# Tuning a nanobody against a bestrophin family protein

A tyrosine on one of the target's helices offers its ring to two nanobody loops, CDR1 and CDR3. The target is a bestrophin family protein from Moraxellaceae, possibly a single domain of it.

Target sequence: MGFRNNACYDRWWEGRKLWGALIANTRHLSRDSHFLHDDDRRAILVYMLIFVNLFRDRLRHQKLPVERFADYLDIDDKDKDELNTLIRQHINAPQVVLERMQHRLIHAVKSGQISDIIYTSIQRHIIEMGNIQAG

Starting nanobody: QVQLVESGGGLVQAGGTLKLSCAASGSTSNILQLAWYRQAPGKQRELVASITGGGRTKYADSVKGRFTISKDNAENTLYLRMNSLKPEDTAVYYCKAPDISEIDLIDYWGQGTQVTVSS

Computed backbone of the complex, before any changes:
Amino acid sequence: MGFRNNACYDRWWEGRKLWGALIANTRHLSRDSHFLHDDDRRAILVYMLIFVNLFRDRLRHQKLPVERFADYLDIDDKDKDELNTLIRQHINAPQVVLERMQHRLIHAVKSGQISDIIYTSIQRHIIEMGNIQAG
Amino acid sequence: QVQLVESGGGLVQAGGTLKLSCAASGSTSNILQLAWYRQAPGKQRELVASITGGGRTKYADSVKGRFTISKDNAENTLYLRMNSLKPEDTAVYYCKAPDISEIDLIDYWGQGTQVTVSS
């Protein structure tokens, strides 16, 4: 029950704190993404769901069918198959998902849909998701 | 919270036409797509057609070319126009809306509307 049990408890408690931070961040992203056109907002939110569920599966050591969310993305079959493969492997999928969210925001700025100030406001939430994942 | 109410079902002869409506109310901003499902007696509920917020449509093979899904964003209403109806289209038709809930999807369903196609 000595040092090893204390390290397991500390890791468990840190996971709980990180999960709470992630949930709070998803609420901010859901609110702030209303600046986007509906299609871009939905894509961002679907990627958010994939990310959150990948993180949860890591914390619980479970493998729930996260691939079901990819059906709501408007991407070609090749890109969807690639993403689902990464999801099943749990290797790079969270970082790929964050990159895809970032690319949607960059496109929105370049097309004039949102300003660079609004981009920075929304991007902050994606950066925080990455920080939470690294912890 | 999302509420879905279907209407427009009824009895029609084979070859006929019906138009189903599904009125959506409540907090609809997080709905990912809208869909029509149907359930014939003794069978499992099956997808008939779906439409995304961006307007992309998807149809079951059994209804392609005969059914048309559409939506009116201003009225938050989903439609299914059913042409060339067959007896095998007889079923309860349900409207479905998957909604985002922080960490998952919550499926909202309407009460269903009966479509009966006589031979």

That tyrosine is target Y72, part of a site that mixes hydrophobic and charged side chains. All structures and binding effects here are a model's plausible guesses, not measurements. Numbering is sequential along each chain, not an antibody scheme. Mutations are always in the binder, and each variant is built on and compared with the incumbent, the best design so far.

## 1. S29I/L105P

Q: The backbone of binder S29 (CDR1) hydrogen-bonds to target R41, while binder L105 (CDR3) rests against target L49, F69 and Y72. What's the likely effect of S29I/L105P?

A: A large predicted loss in binding. No reliable complex emerges. Proline may both shrink the hydrophobic contact and distort CDR3, though S29I could contribute.

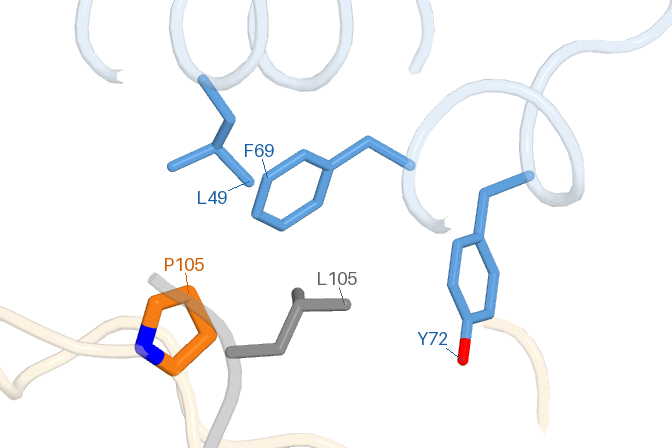
L105P overlaid on the incumbent's pose, with the old side chain gray, the new one orange, and target L49, F69 and Y72 blue. The close-ups each come from a single predicted structure, whose polar contacts are dashed; the text counts only contacts that most of the models share.

## 2. L32W/D104Q

Q: Binder L32 (CDR1) nestles among target R42, V46 and Y72, and binder D104 (CDR3) forms a salt bridge with target R68. Is it true that L32W/D104Q would leave binding unaffected?

A: No, predicted binding drops. The binder's placement becomes uncertain. Tryptophan may be too bulky here, and neutral glutamine cannot form a salt bridge.

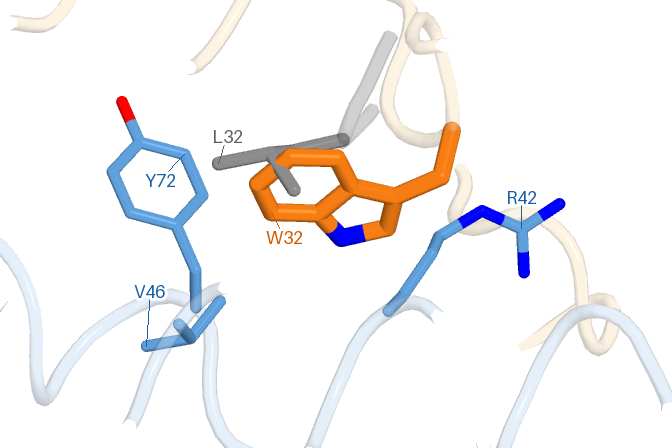
L32W overlaid on the incumbent's pose, beside target R42, V46 and Y72.

## 3. N30S/L105R

Q: Binder N30 (CDR1) hydrogen-bonds to target R41, and binder L105 covers target L49, F69 and Y72. Is binding increased, decreased or unchanged by N30S/L105R?

A: Sharply decreased, in the prediction. There is no dependable pose to inspect. Burying arginine's charge in a hydrophobic patch is probably costly, although N30S is not tested separately.

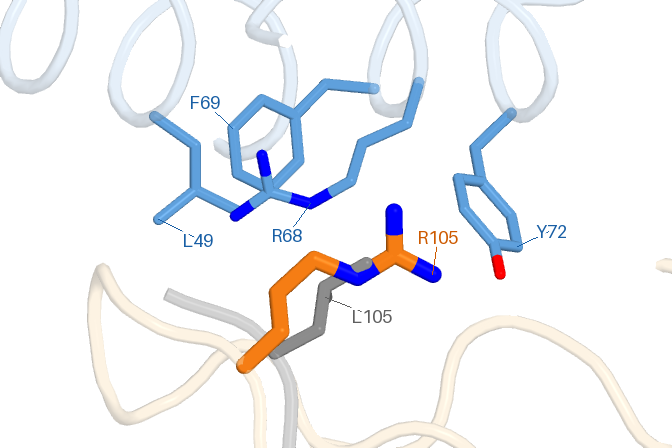
L105R overlaid on the incumbent's pose, beside target L49, R68, F69 and Y72.

## 4. I100V/D104E

Q: Binder I100 (CDR3) lies against target L45 and L49, and binder D104 pairs with target R68. Is I100V/D104E likely to harm binding?

A: No, it is predicted to help, and becomes the incumbent. Valine keeps the contact with target L49, while glutamate pairs with target R56. Binder N30 now reaches target L45, and binder I103 reaches target I23 and T26, although backbone hydrogen bonds to target R42 and N53 disappear. A smaller hydrophobe and a longer acid may together let CDR3 settle better.

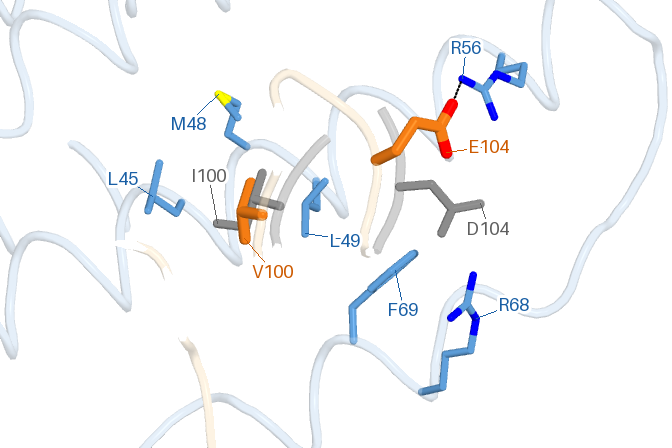
I100V/D104E with target L45, M48, L49, R56, R68 and F69.

## 5. P98F/I103G

Q: In CDR3, binder P98 leans on target Y72, and binder I103 contacts target W19, I23, T26 and V52. Does P98F/I103G hurt or help binding?

A: It hurts predicted binding severely. The nanobody finds no convincing placement. Glycine removes a likely hydrophobic anchor, and phenylalanine may crowd the target's tyrosine.

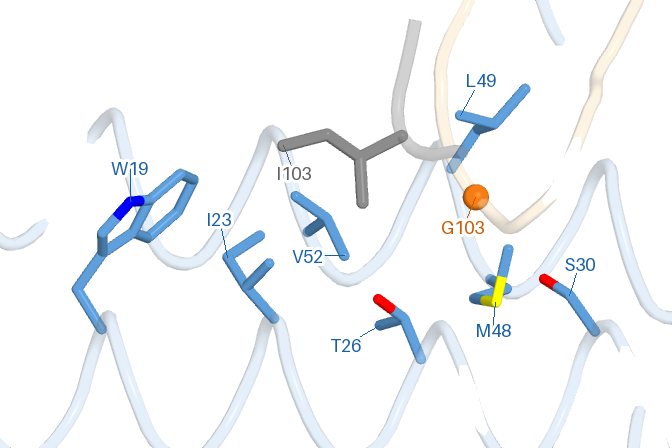
I103G with target residues including W19, I23, T26 and V52.

## 6. I31L/K58L

Q: Binder I31 (CDR1) grazes target R42, and binder K58 (CDR2) sits near the likewise positive target K80. What's the likely effect of I31L/K58L?

A: A predicted loss in binding. Binder L31 still only grazes the arginine, L58 has no consistent partner, and I103 loses target T26. Removing a repulsion might be expected to help, so the contacts explain this poorly.

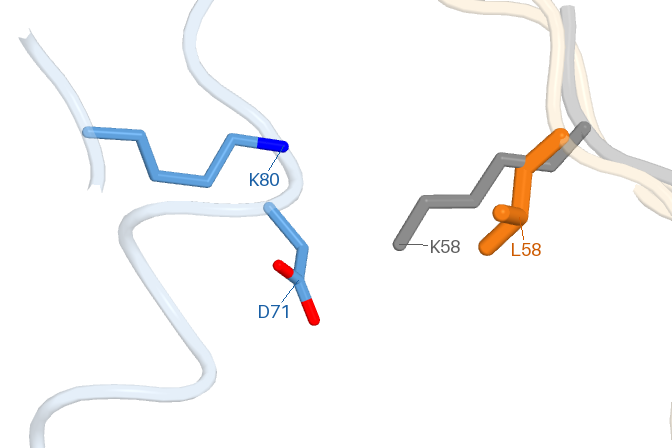
K58L with target D71 and K80.

## 7. E102D/E104D

Q: In CDR3, binder E102 and E104 form salt bridges with target R27 and R56, respectively. Is it true that E102D/E104D would leave binding unaffected?

A: Yes, predicted binding is essentially unaffected, and the incumbent stays. Both shorter acids keep their partners, though binder L32 loses target R42. The preserved charge pairs may suffice, or opposing effects may cancel.

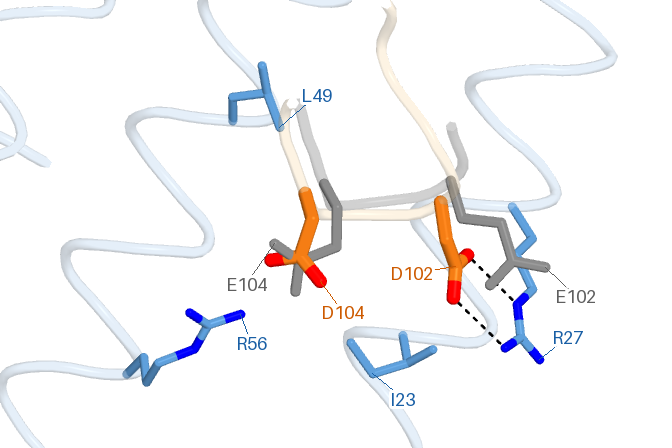
E102D/E104D with target I23, R27, L49 and R56.

## 8. P98A/E102D

Q: Binder P98 touches target Y72, and binder E102 pairs with target R27. Is binding increased, decreased or unchanged by P98A/E102D?

A: Increased, as modelled, so both mutations carry forward. Alanine still touches target Y72, and aspartate lies against target R27 while keeping the salt bridge. Contacts with target L45 and T26 lapse, as does binder R56's salt bridge to target D74. Alanine may relax the loop while the shorter acid fits more snugly, but neither earns sole credit.

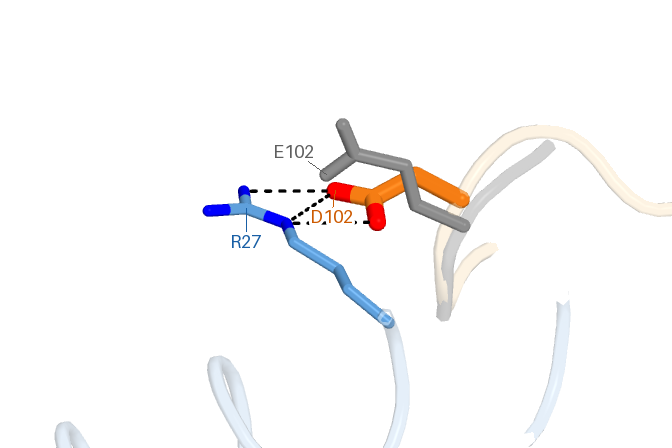
E102D with target R27.

## 9. G54A/I103L

Q: The backbone of binder G54 (CDR2) hydrogen-bonds to target D74, and binder I103 rests on target W19 and I23. Is G54A/I103L likely to harm binding?

A: Yes, harm is predicted. Alanine keeps the hydrogen bond and presses against target D74. Leucine contacts target I23, T26 and M48 but leaves W19, and binder D102 sits less closely against target R27. Isoleucine's branching near the backbone may suit this patch better, though G54A could share the blame.

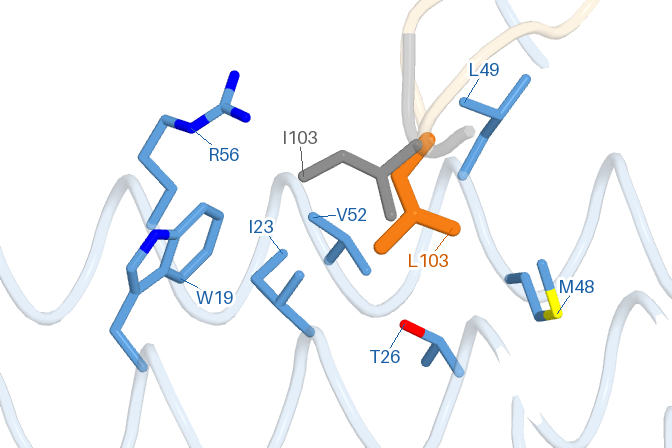
I103L with target residues including W19, I23, T26 and M48.

## 10. G54T/D102N

Q: Binder G54 bonds through its backbone to target D74, and binder D102 pairs closely with target R27. Does G54T/D102N hurt or help binding?

A: It hurts predicted binding. Threonine touches target D39 and hydrogen-bonds to D74, but asparagine only brushes target R27 and M48. Binder E104 also loses its bridge to target R56. Since asparagine is about the size of aspartate, the missing charge is a plausible cause.

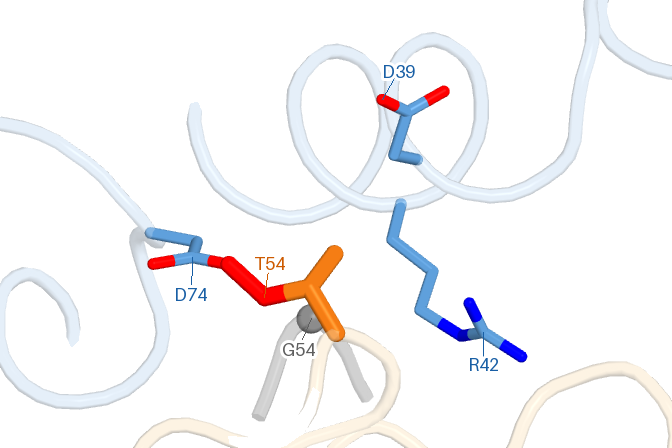
G54T with target D39, R42 and D74.

## 11. K96W/I103M

Q: Binder K96 (CDR3) only skims target Y72, while binder I103 contacts target W19 and I23. What's the likely effect of K96W/I103M?

A: A loss in binding is expected. Tryptophan still only skims the tyrosine, and methionine meets target I23, T26 and V52 but not W19. Binder V100 and D102 lose close contact with target L49 and R27, respectively. Binder K58 no longer neighbors target K80, but a looser CDR3 fit may outweigh that relief.

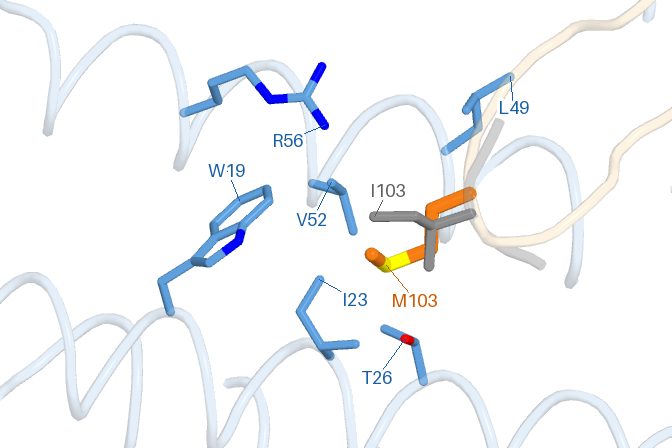
I103M with target residues including W19, I23, T26 and V52.

## 12. G53E/G54R

Q: In CDR2, binder G53 and G54 make backbone hydrogen bonds to target R42 and D74, respectively. Is it true that G53E/G54R would leave binding unaffected?

A: No, computed binding drops. Yet glutamate pairs with target R42, arginine pairs with target D39, and binder R56 regains its bridge to target D74. The new arginine also approaches the positive target R104. That repulsion or loop strain may matter, but the contacts alone do not explain the drop.

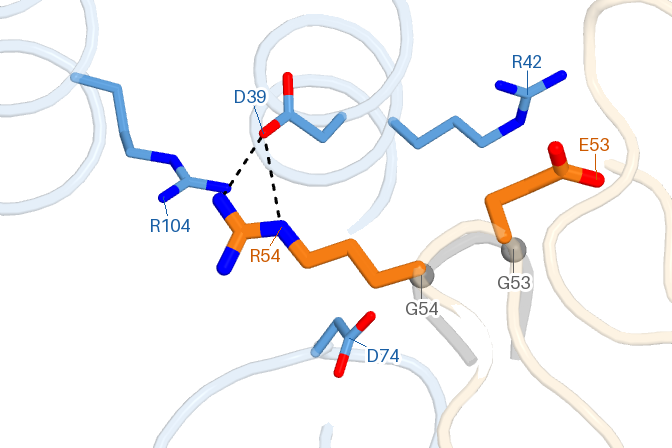
G53E/G54R with target D39, R42, D74 and R104.

## 13. D102E/E104D

Q: Binder D102 lies against target R27 in a salt bridge, and binder E104 pairs with target R56. Is binding increased, decreased or unchanged by D102E/E104D?

A: Decreased, in the prediction. Glutamate keeps the bridge to target R27 but fits less snugly, and aspartate switches to target R68. A preference for a short acid at binder position 102 and a long one at 104 would fit this result, with the effects cancelling in variant 7.

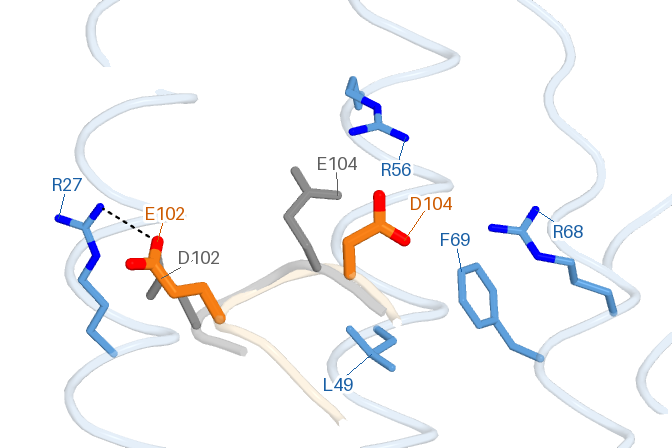
D102E/E104D with target R27, L49, R56, R68 and F69.

## 14. G54R/G55N

Q: Binder G54 hydrogen-bonds through its backbone to target D74, which its CDR2 neighbor G55 scarcely reaches. Is G54R/G55N likely to harm binding?

A: No, it is predicted to be neutral, and the incumbent stays. Arginine pairs with target D39 and hydrogen-bonds to D74, while asparagine finds no lasting partner. Binder T52 and R56 close in on target D74, but binder G53 loses its bond to target R42, and binder I103 leaves target W19. Gains and losses may balance, so position 54 apparently need not be glycine.

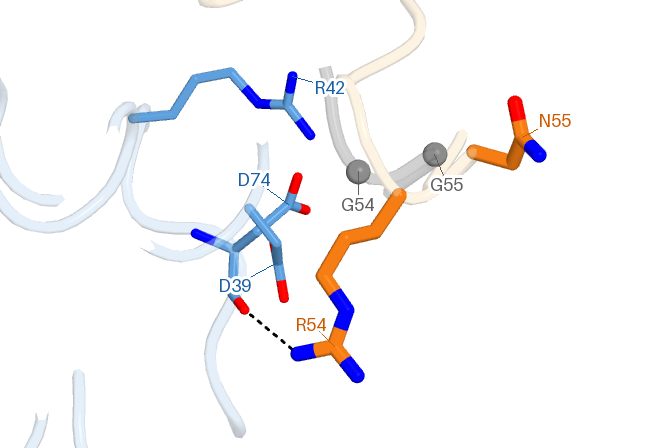
G54R/G55N with target D39, R42 and D74.

## 15. I31N/L32S

Q: Binder I31 brushes target R42, and binder L32 sits among target R42, V46 and Y72. Does I31N/L32S hurt or help binding?

A: It hurts predicted binding greatly. No trustworthy pose remains. Small, polar serine probably cannot replace leucine's hydrophobic contacts, though I31N may also unsettle CDR1.

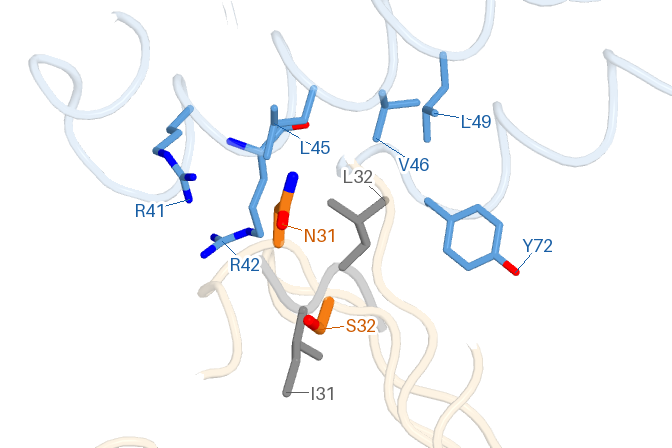
I31N/L32S overlaid on the incumbent's pose, beside target residues including R42, V46 and Y72.

## 16. Q33M/D99A

Q: Binder Q33 (CDR1) rests on target Y72, while binder D99 (CDR3) has no regular target partner. What's the likely effect of Q33M/D99A?

A: A predicted gain in binding, making this the incumbent. Methionine spans target D71 and Y72, although binder V100 loses target L49. A flexible nonpolar chain may suit the tyrosine ring, and removing an acid with no target partner may make shedding water cheaper. Either could account for the gain.

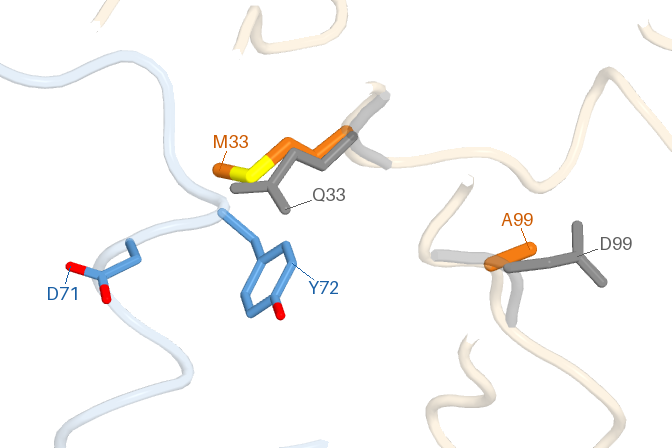
Q33M/D99A with target D71 and Y72.

## 17. L32Y/I103L

Q: Binder L32 contacts target R42, V46 and Y72, and binder I103 contacts target W19 and I23. Is it true that L32Y/I103L would leave binding unaffected?

A: No, predicted binding drops steeply. The complex cannot be modelled reliably. Tyrosine, like tryptophan, may overfill the space at binder position 32, and I103L may add to the cost.

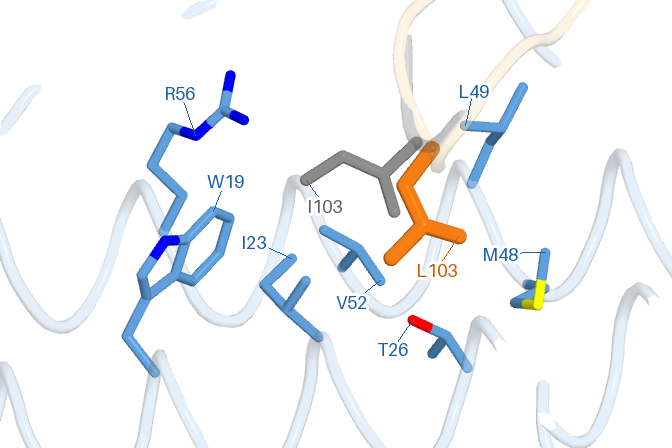
I103L with target residues including W19, I23, T26 and M48.

## The resulting design

Variant 16 is the best overall. It carries Q33M/P98A/D99A/I100V/E102D/D104E and is predicted to bind far better than the start, with a confidently modelled interface.

Final nanobody: QVQLVESGGGLVQAGGTLKLSCAASGSTSNILMLAWYRQAPGKQRELVASITGGGRTKYADSVKGRFTISKDNAENTLYLRMNSLKPEDTAVYYCKAAAVSDIELIDYWGQGTQVTVSS

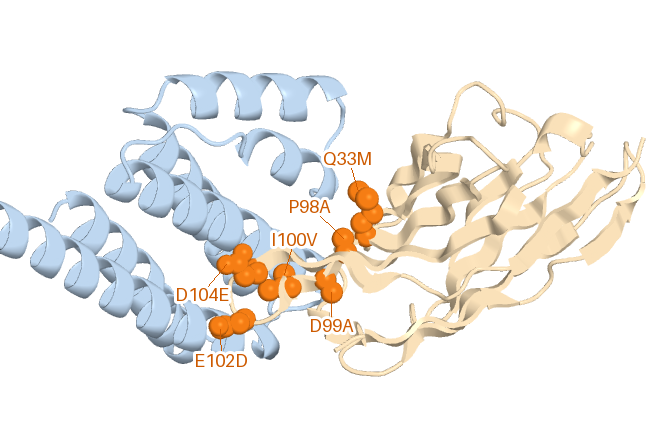
The final complex, with the target pale blue, the binder pale orange, and side chains that differ from the start as orange spheres.

## What this target wants

The predictions favor a binder with a core of medium-sized aliphatic side chains: L32 against target R42, V46 and Y72, L105 against target L49, F69 and Y72, and I103 against target W19 and I23. Around that core, they favor binder M33 and A98 beside the tyrosine, with A99 and V100 in CDR3. Because the mutations come in pairs, each individual preference is an inference.

The favored charge pairs join binder D102 to target R27 and binder E104 to target R56. Hydrogen bonds from binder S29 and N30 hold target R41, while binder T52, G53 and G54 engage target R42 and D74.

The predictions argue against aromatic or small polar residues at binder position 32, proline or arginine at 105, replacing I103, and neutralizing D102. They also give no reason to enlarge the CDR2 glycines, where extra contacts bring no predicted gain.